A tyrosine on a helix of the Acinetobacter sulfur relay protein TusB/DsrH marks the site studied here, beside a largely nonpolar stretch of surface. This protein was the target for a 66-residue minibinder that faced it with helices 1 and 3.

Target sequence: MSNSTLYMIQASYAATAQVLEQLSQLYSENDQVILMGDAILAIEHPFLKQLKEIYILENEAQLLPQPDIANLKIINYAEFAELCLGFNRCISLK

Starting binder: NRRRRERERAKALLRELGRAFEEYVRSGNSESLERVAREVKRDDSDPELRFAPDVFLSLVEDIIRQ

Folding the sequences together gives this model.
């Protein structure tokens, strides 16, 4: 069974570009990304735009810099818990 | 298999935490979330099964504590 990782991006807005560069070196095809907090402000970063899907929490959707993000999935906390269970591991990048 | 039972219990607890968290967000009632968070905190499962619950516990503490 191949490894799969859920990456939880929890960096400050200022640090997010560095974290995404780090993630680009770790990311594999079976992985998924959730943006949390101020990292959501960077959703249009080129690396993120290339992903099939990006998750954010419904109660943080007001942080979106624009309303129409094509690869965005908005989930609530119950769905987030289920998402976490679908991966071999979850890693917080701050 | 003991490890499989521990994994299934950890999954169930995480699902409960997610539902309780959602209830808190929707209604402001933190009773269920506080109860489940304590249960998750007491769980002594394999570290590989703990980091997702630990992220949720951190979120709970940020919201409830303040």
């Amino acid at each position: 069974m191949s490894n799969s990782t859920l990456y939880m991006i929890q960096a400050s807005y200022a640090a997010t570009a560095q974290v995404l560069e780090q993630l680009s070196q770790l990311y594999s095809e079976n992985d998924q990304v959730i943006l949390m907090g101020d990292a959501i402000l960077a959703i249009e970063h080129p690396f993120l735009k290339q992903l099939k899907e990006i998750y954010i929490l419904e109660n943080e959707a007001q942080l979106l810099p624009q309303p129409d993000i094509a690869n965005l999935k908005i989930i609530n906390y119950a769905e987030f818990a289920e998402l976490c269970l679908g991966f071999n591991r979850c890693i917080s990048l701050k | 298999n003991r490890r499989r039972r521990e994994r299934e219990r950890a999954k169930a607890l995480l699902r409960e935490l997610g539902r309780a968290f959602e209830e808190y967000v929707r209604s402001g009632n933190s009773e269920s979330l506080e109860r489940v968070a304590r249960e998750v905190k007491r769980d002594d499962s394999d570290p590989e099964l703990r980091f997702a619950p630990d992220v949720f516990l951190s979120l709970v503490e940020d919201i409830i504590r303040q």

All structures and binding effects described here were computed, not measured. Each round mutated the reference, the best binder up to that point, and was judged against it.

## Round 1

In L14I/G18W/E22F/F51E, L14 had rested on target A81 and L85, and G18 had grazed Y77, A78 and A81. Binder E22 had touched target N76 and hydrogen-bonded to the Y77 backbone, while F51 lay against target R89 and C90. Following these mutations, the target was predicted to be bound far worse than by the reference. No reliable pose emerged. Tryptophan may not have fitted where glycine had been, although its effect was not isolated.

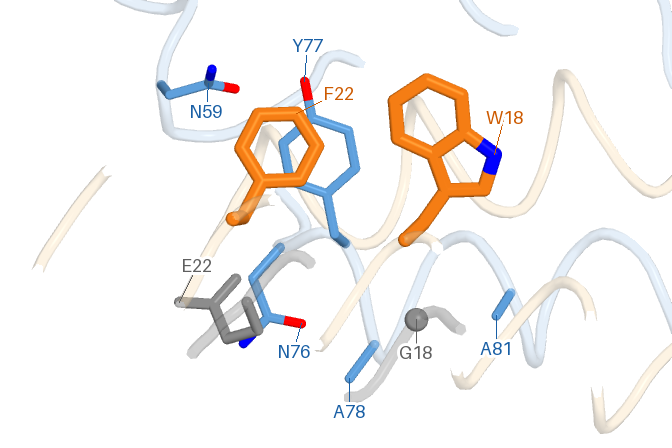
G18W/E22F is overlaid on the earlier pose near target N76, Y77 and A78, with old side chains gray, new ones orange and target residues blue. Dashes in these pictures mark polar contacts in a single prediction; some don't hold up in repeat predictions, and the text doesn't count them.

## Round 2

K11Y/G18I/R19A altered helix 1, where K11 had leaned on target L85, and G18 and R19 had both brushed target A78. In our computational screen, the set was predicted to weaken binding greatly. The binder could not be placed with confidence, perhaps again because of crowding at position 18.

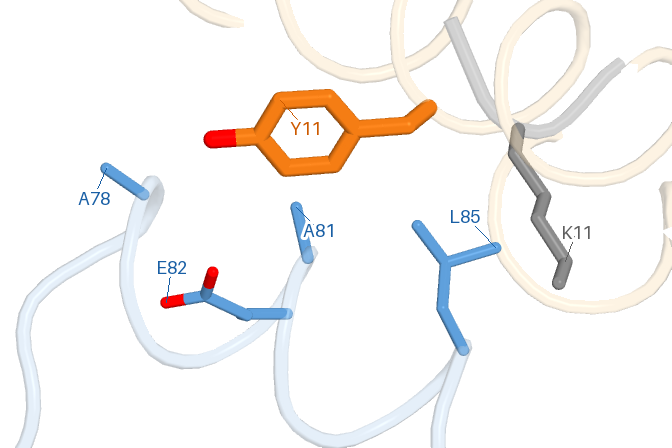
K11Y is shown with target A81, E82 and L85.

## Round 3

F21A removed an aromatic ring from helix 1 that had lain against target Y77. It seemed to enhance predicted affinity greatly, and the variant became the reference. Alanine still touched Y77, which suggests that a methyl group sufficed and that the larger ring had hindered a close fit.

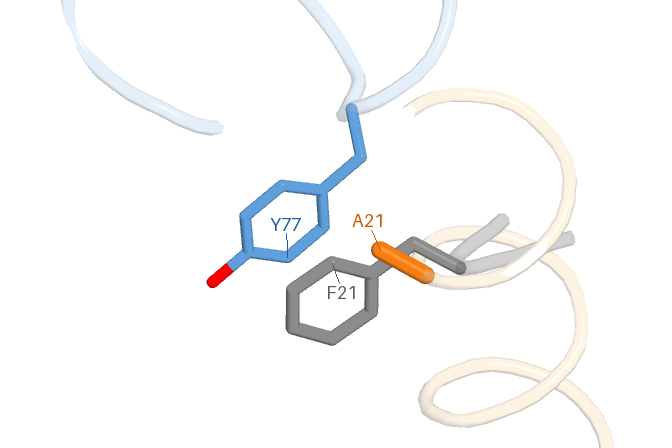
F21A is shown beside target Y77.

## Round 4

A52K/V55L/I63L changed helix 3. In the reference, V55 touched target M36 and F80, while A52 and I63 had no consistent partners. What the mutations produced was tighter predicted binding, and all three were kept.

K52 lay along target C84 and C90 and hydrogen-bonded to the backbone of C84 and F87. Binder L55 met target M8 and C90, L63 reached target Y77, and G18 gained a backbone hydrogen bond with target A78. Lysine plausibly suited the end of the target helix, where its amine could reach free carbonyls, but the leucines may have shared the credit.

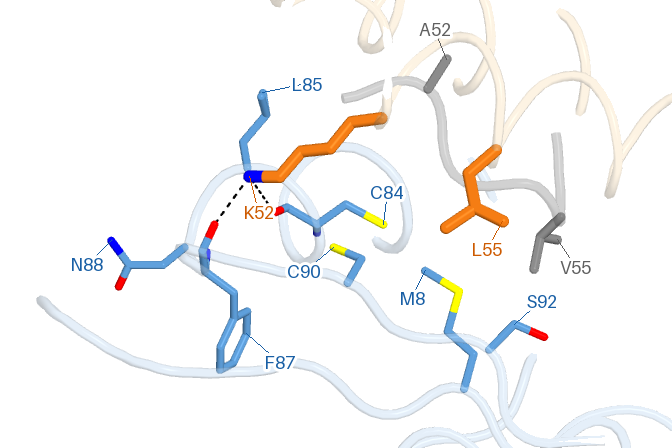
V55L/A52K is shown near target M8, C84, F87 and C90, with the old binder overlaid on the new pose.

## Round 5

G18D/F51W/F56W/L63Y replaced the glycine bonded to target A78 and enlarged three side chains. F51 had skimmed target C90, F56 had covered target Y77, F80 and A81, and L63 had touched Y77. After these changes, the target was expected to be bound far more weakly. No dependable pose was found. Burying an aspartate or overfilling the space around position 56 could each have been responsible.

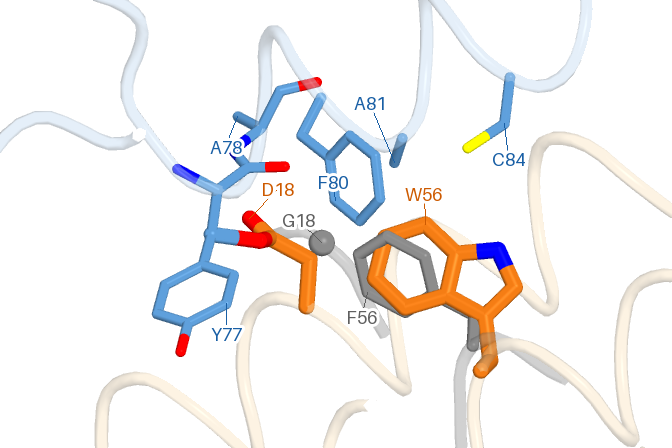
F56W/G18D is shown with target Y77, A78, F80 and A81.

## Round 6

V25L lengthened a helix 1 side chain that touched target N59 and Y77. The screen predicted essentially unchanged binding, so the reference stood. Leucine kept both partners, while binder E22 gained packing against Y77 and G18 lost its hydrogen bond. The position apparently accommodated either aliphatic residue.

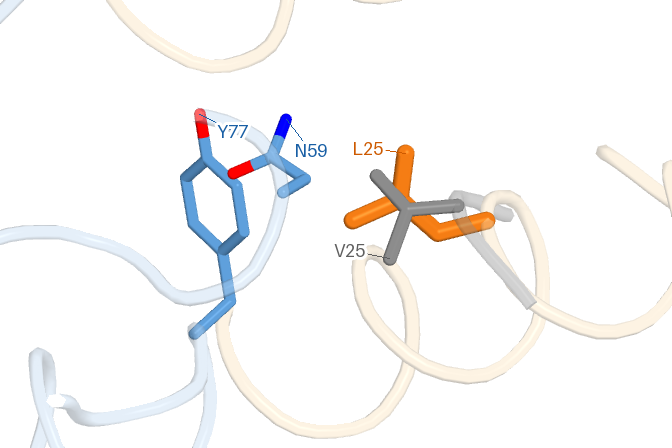
V25L is shown with target N59 and Y77.

## Round 7

L14W/R19W/E22R/R26K ran along helix 1. L14 had contacted target A81 and L85, R19 had grazed target A78, and R26 had no regular partner. E22 had engaged target N76 and the Y77 backbone, close to the like-charged target E58. The set seemed to diminish computed affinity sharply, leaving no trustworthy pose. Arginine at 22 might have relieved the repulsion, but any such benefit was outweighed, possibly by the bulk of the tryptophans.

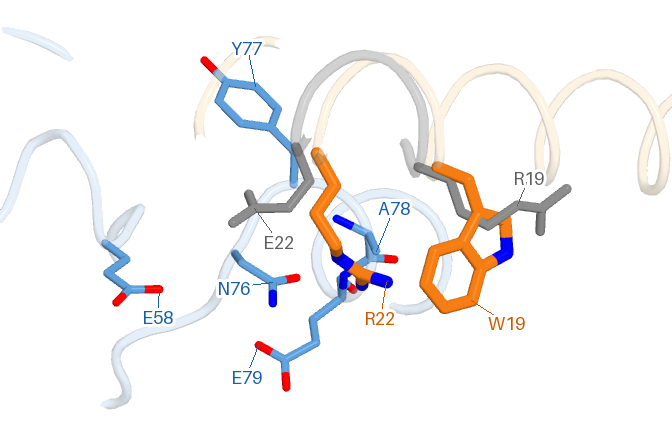
E22R/R19W is overlaid on the earlier pose near target E58, N76, Y77 and A78.

## Round 8

In S45P/D54L/L59P, neither S45 in a loop nor D54 in helix 3 had made lasting contact, whereas L59 had sat against target M8, M36 and F80. What resulted was much weaker predicted binding. The pose shifted, and P59 only brushed target Y77. The hydrogen bonds to target A78 and F87 disappeared, as did the contact of binder L55 with C90. Proline lacks the amide hydrogen that a helix needs and probably distorted helix 3.

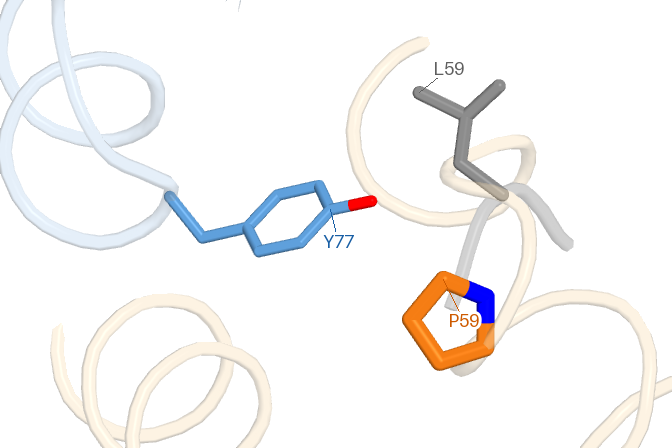
L59P is shown near target Y77, with the old binder overlaid on the new pose.

## Round 9

A21E/F51Y/K52M/V60I changed two neighbors of target Y77, A21 and V60, along with F51 near target C90 and the lysine bonded to target C84 and F87. Following these mutations, modelled binding was far worse, and the binder's placement was uncertain. Methionine cannot donate lysine's hydrogen bonds, and glutamate added size and charge at position 21, so either may have contributed.

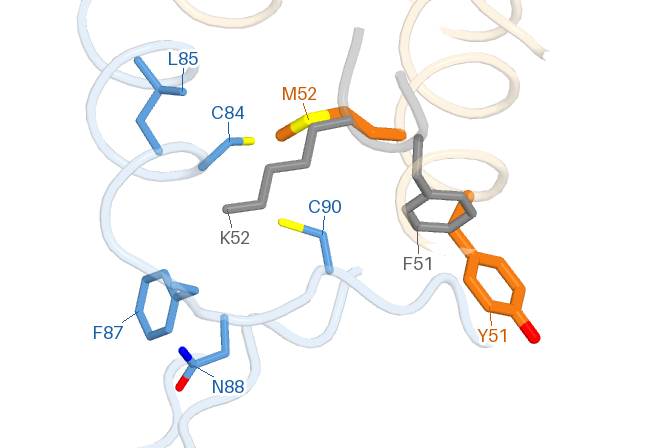
K52M/F51Y is shown with target C84, F87 and C90.

## Round 10

E22F/F51L/L63W replaced the glutamate bonded to the target Y77 backbone, the phenylalanine skimming target C90 and a leucine touching Y77. In the screen, the set was predicted to weaken binding. The binder adopted a different pose, with F22 against target M36, L57, E60, Y77 and F80, L51 on target L85, and W63 on target C84 and C90. The new aromatic rings may have favored this arrangement, but their contacts did not add up to a better interface.

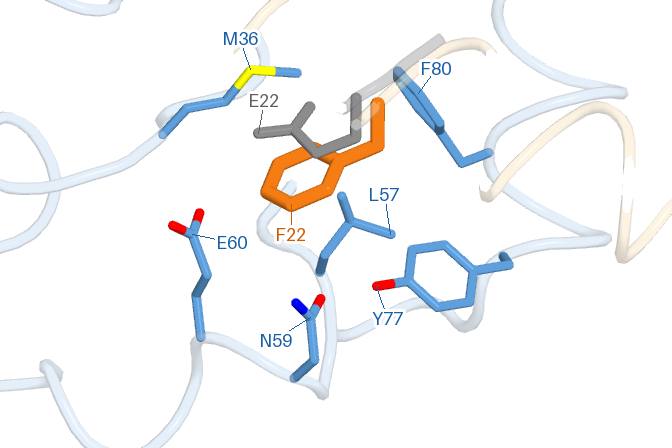
E22F is shown among target M36, L57, Y77 and F80, with the old binder overlaid on the new pose.

## Round 11

In L14M/L57I/S58D/L59P, L14 had touched target A81 and L85, and L59 had touched target M8, M36 and F80. Binder L57 and S58 had no stable contacts. The combination seemed to reduce predicted affinity severely. M14 kept its partners and D58 grazed target K94, but P59 retained only M36. Binder R15 lost its packing on target E82, and G18 lost its hydrogen bond. Proline within helix 3 was again the likeliest cause.

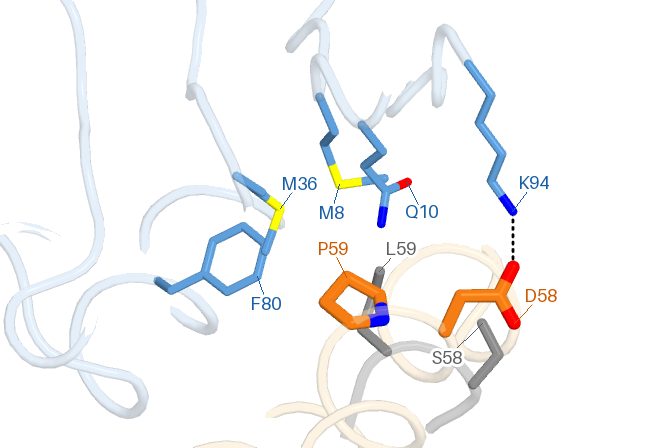
L59P/S58D is shown with target M8, M36, F80 and K94.

## Round 12

L14M/V25L/P53M/D54L altered L14, on target A81 and L85, and V25, on target N59 and Y77, plus two helix 3 residues with no persistent partners. What this produced was tighter modelled binding, and the variant became the reference.

M14 reached target C84 as well as its former partners, L25 kept the contacts of valine, and M53 and L54 remained unengaged. Binder E22 gained packing on Y77, while R15 lost packing on E82 and G18 lost its hydrogen bond. Since V25L alone had been neutral, the gain may have come from methionine's reach or from relieving helix 3 of a proline.

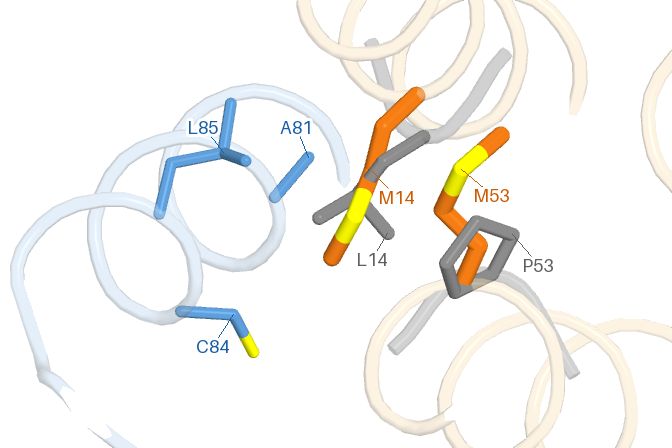
L14M/P53M is shown with target A81, C84 and L85.

## Round 13

F51S removed a ring that had only glanced off target C90. Following this mutation, the target was predicted to be bound about as well as by the reference, which was retained. Serine made no lasting contact, so the ring had probably contributed little.

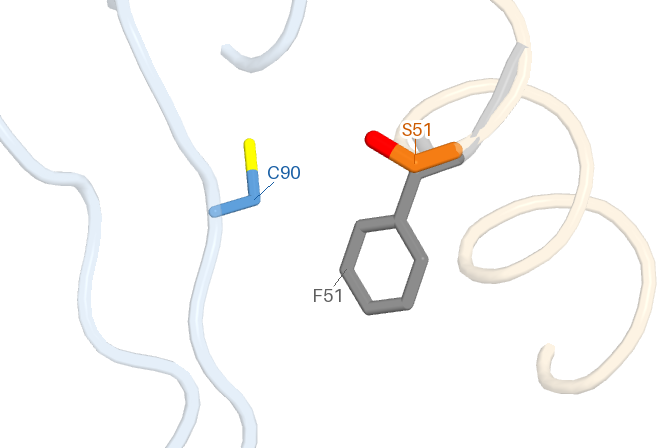
F51S is shown near target C90.

## Round 14

In R15N/G18V/K52I/F56L, R15 had formed a salt bridge with target E82 and touched L85, and G18 had lain close to target Y77, A78 and A81. K52 had bonded to the target backbone, and F56 had covered target F80, A81 and C84. The screen predicted a large loss of binding.

N15 lost contact, V18 pressed on Y77 and A78, I52 touched C84 and L85 without hydrogen bonds, and L56 kept only F80. Binder M14 and E22 also parted from target C84 and N76, respectively. Lost polar bonds and poorer packing probably acted together.

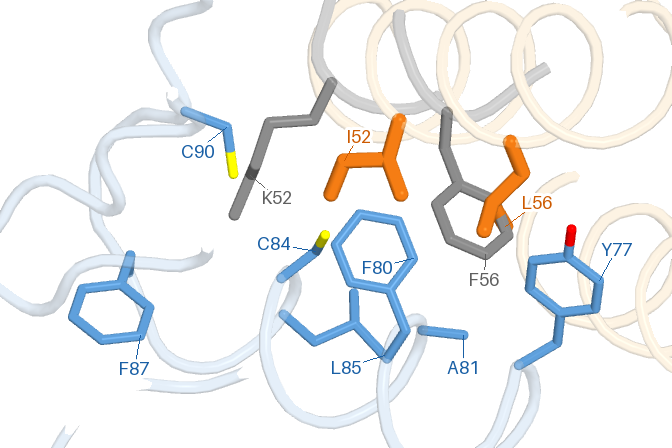
K52I/F56L is shown with target F80, C84, L85 and F87.

## Round 15

R15V/A21L/E22R/E48D replaced the arginine paired with target E82, two residues on target Y77, and a glutamate that grazed target N88. The set seemed to diminish modelled affinity greatly, and no credible pose remained. Removal of the salt bridge and renewed bulk at position 21 were plausible causes, though neither could be separated from the charge reversal at 22.

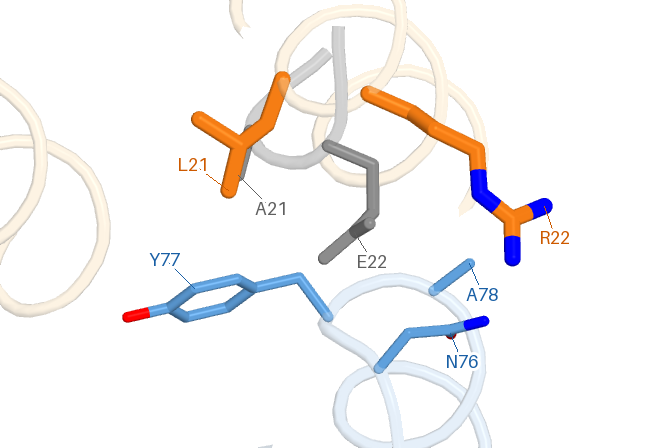
E22R/A21L is shown with target N76, Y77 and A78.

## Round 16

In F51S/S58D/L59A, F51 had brushed target C90, S58 had no regular partner, and L59 had rested on target M8, M36 and F80. What emerged was essentially unaltered predicted binding, and the reference stood. S51 lay free, A59 made only faint contacts, and D58 formed a salt bridge with target K94. Binder R15 and K52 gained packing on target E82 and R89, respectively, while F56 lost target C84. The new salt bridge may have offset the loss of leucine, or leucine may have been dispensable.

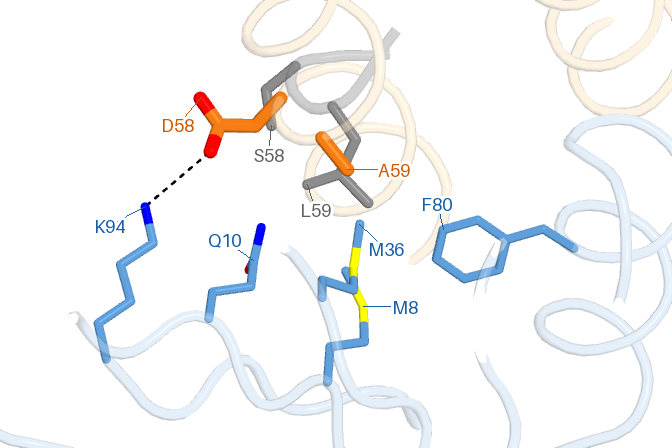
L59A/S58D is shown with target M8, M36, F80 and K94.

## What the target favors

The best design came from round 12 and was predicted to bind far better than the start. It carried L14M/F21A/V25L/A52K/P53M/D54L/V55L/I63L.

Final binder: NRRRRERERAKALMRELGRAAEEYLRSGNSESLERVAREVKRDDSDPELRFKMLLFLSLVEDLIRQ

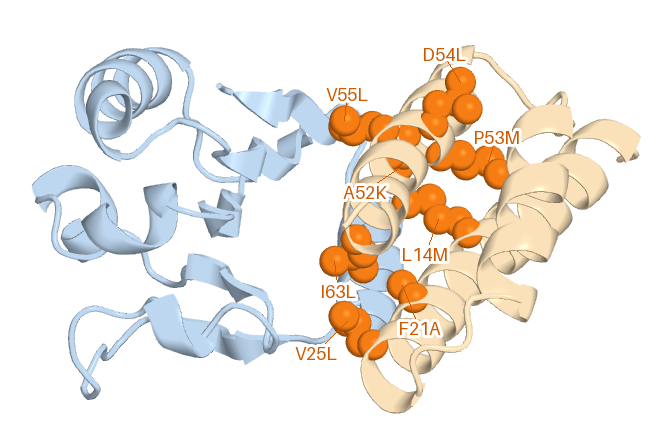
The final complex is shown with the target pale blue, the binder pale orange and side chains that differ from the start as orange spheres.

The predictions favored surrounding target Y77 with a small residue at binder position 21, aliphatic side chains at 25, 60 and 63, and E22 bonded to its backbone. Alanine at 21 was the only gain traced to a single mutation. Along the target helix, the preferred design placed M14 and F56 against A81 and C84, K11 on L85, and R15 in a salt bridge with E82. Binder K52 supplied hydrogen bonds to the target backbone at C84 and F87, while leucines at 55 and 59 covered the nonpolar patch around target M8. Position 51 tolerated serine, and 59 accepted alanine alongside F51S/S58D.

The predictions disfavored proline at 59, larger residues at 21, and every variant that replaced binder R15, G18, E22, K52 or F56. Apart from the comparison of phenylalanine with alanine at 21, these warnings came from combined mutations, so the cost of each remained an inference.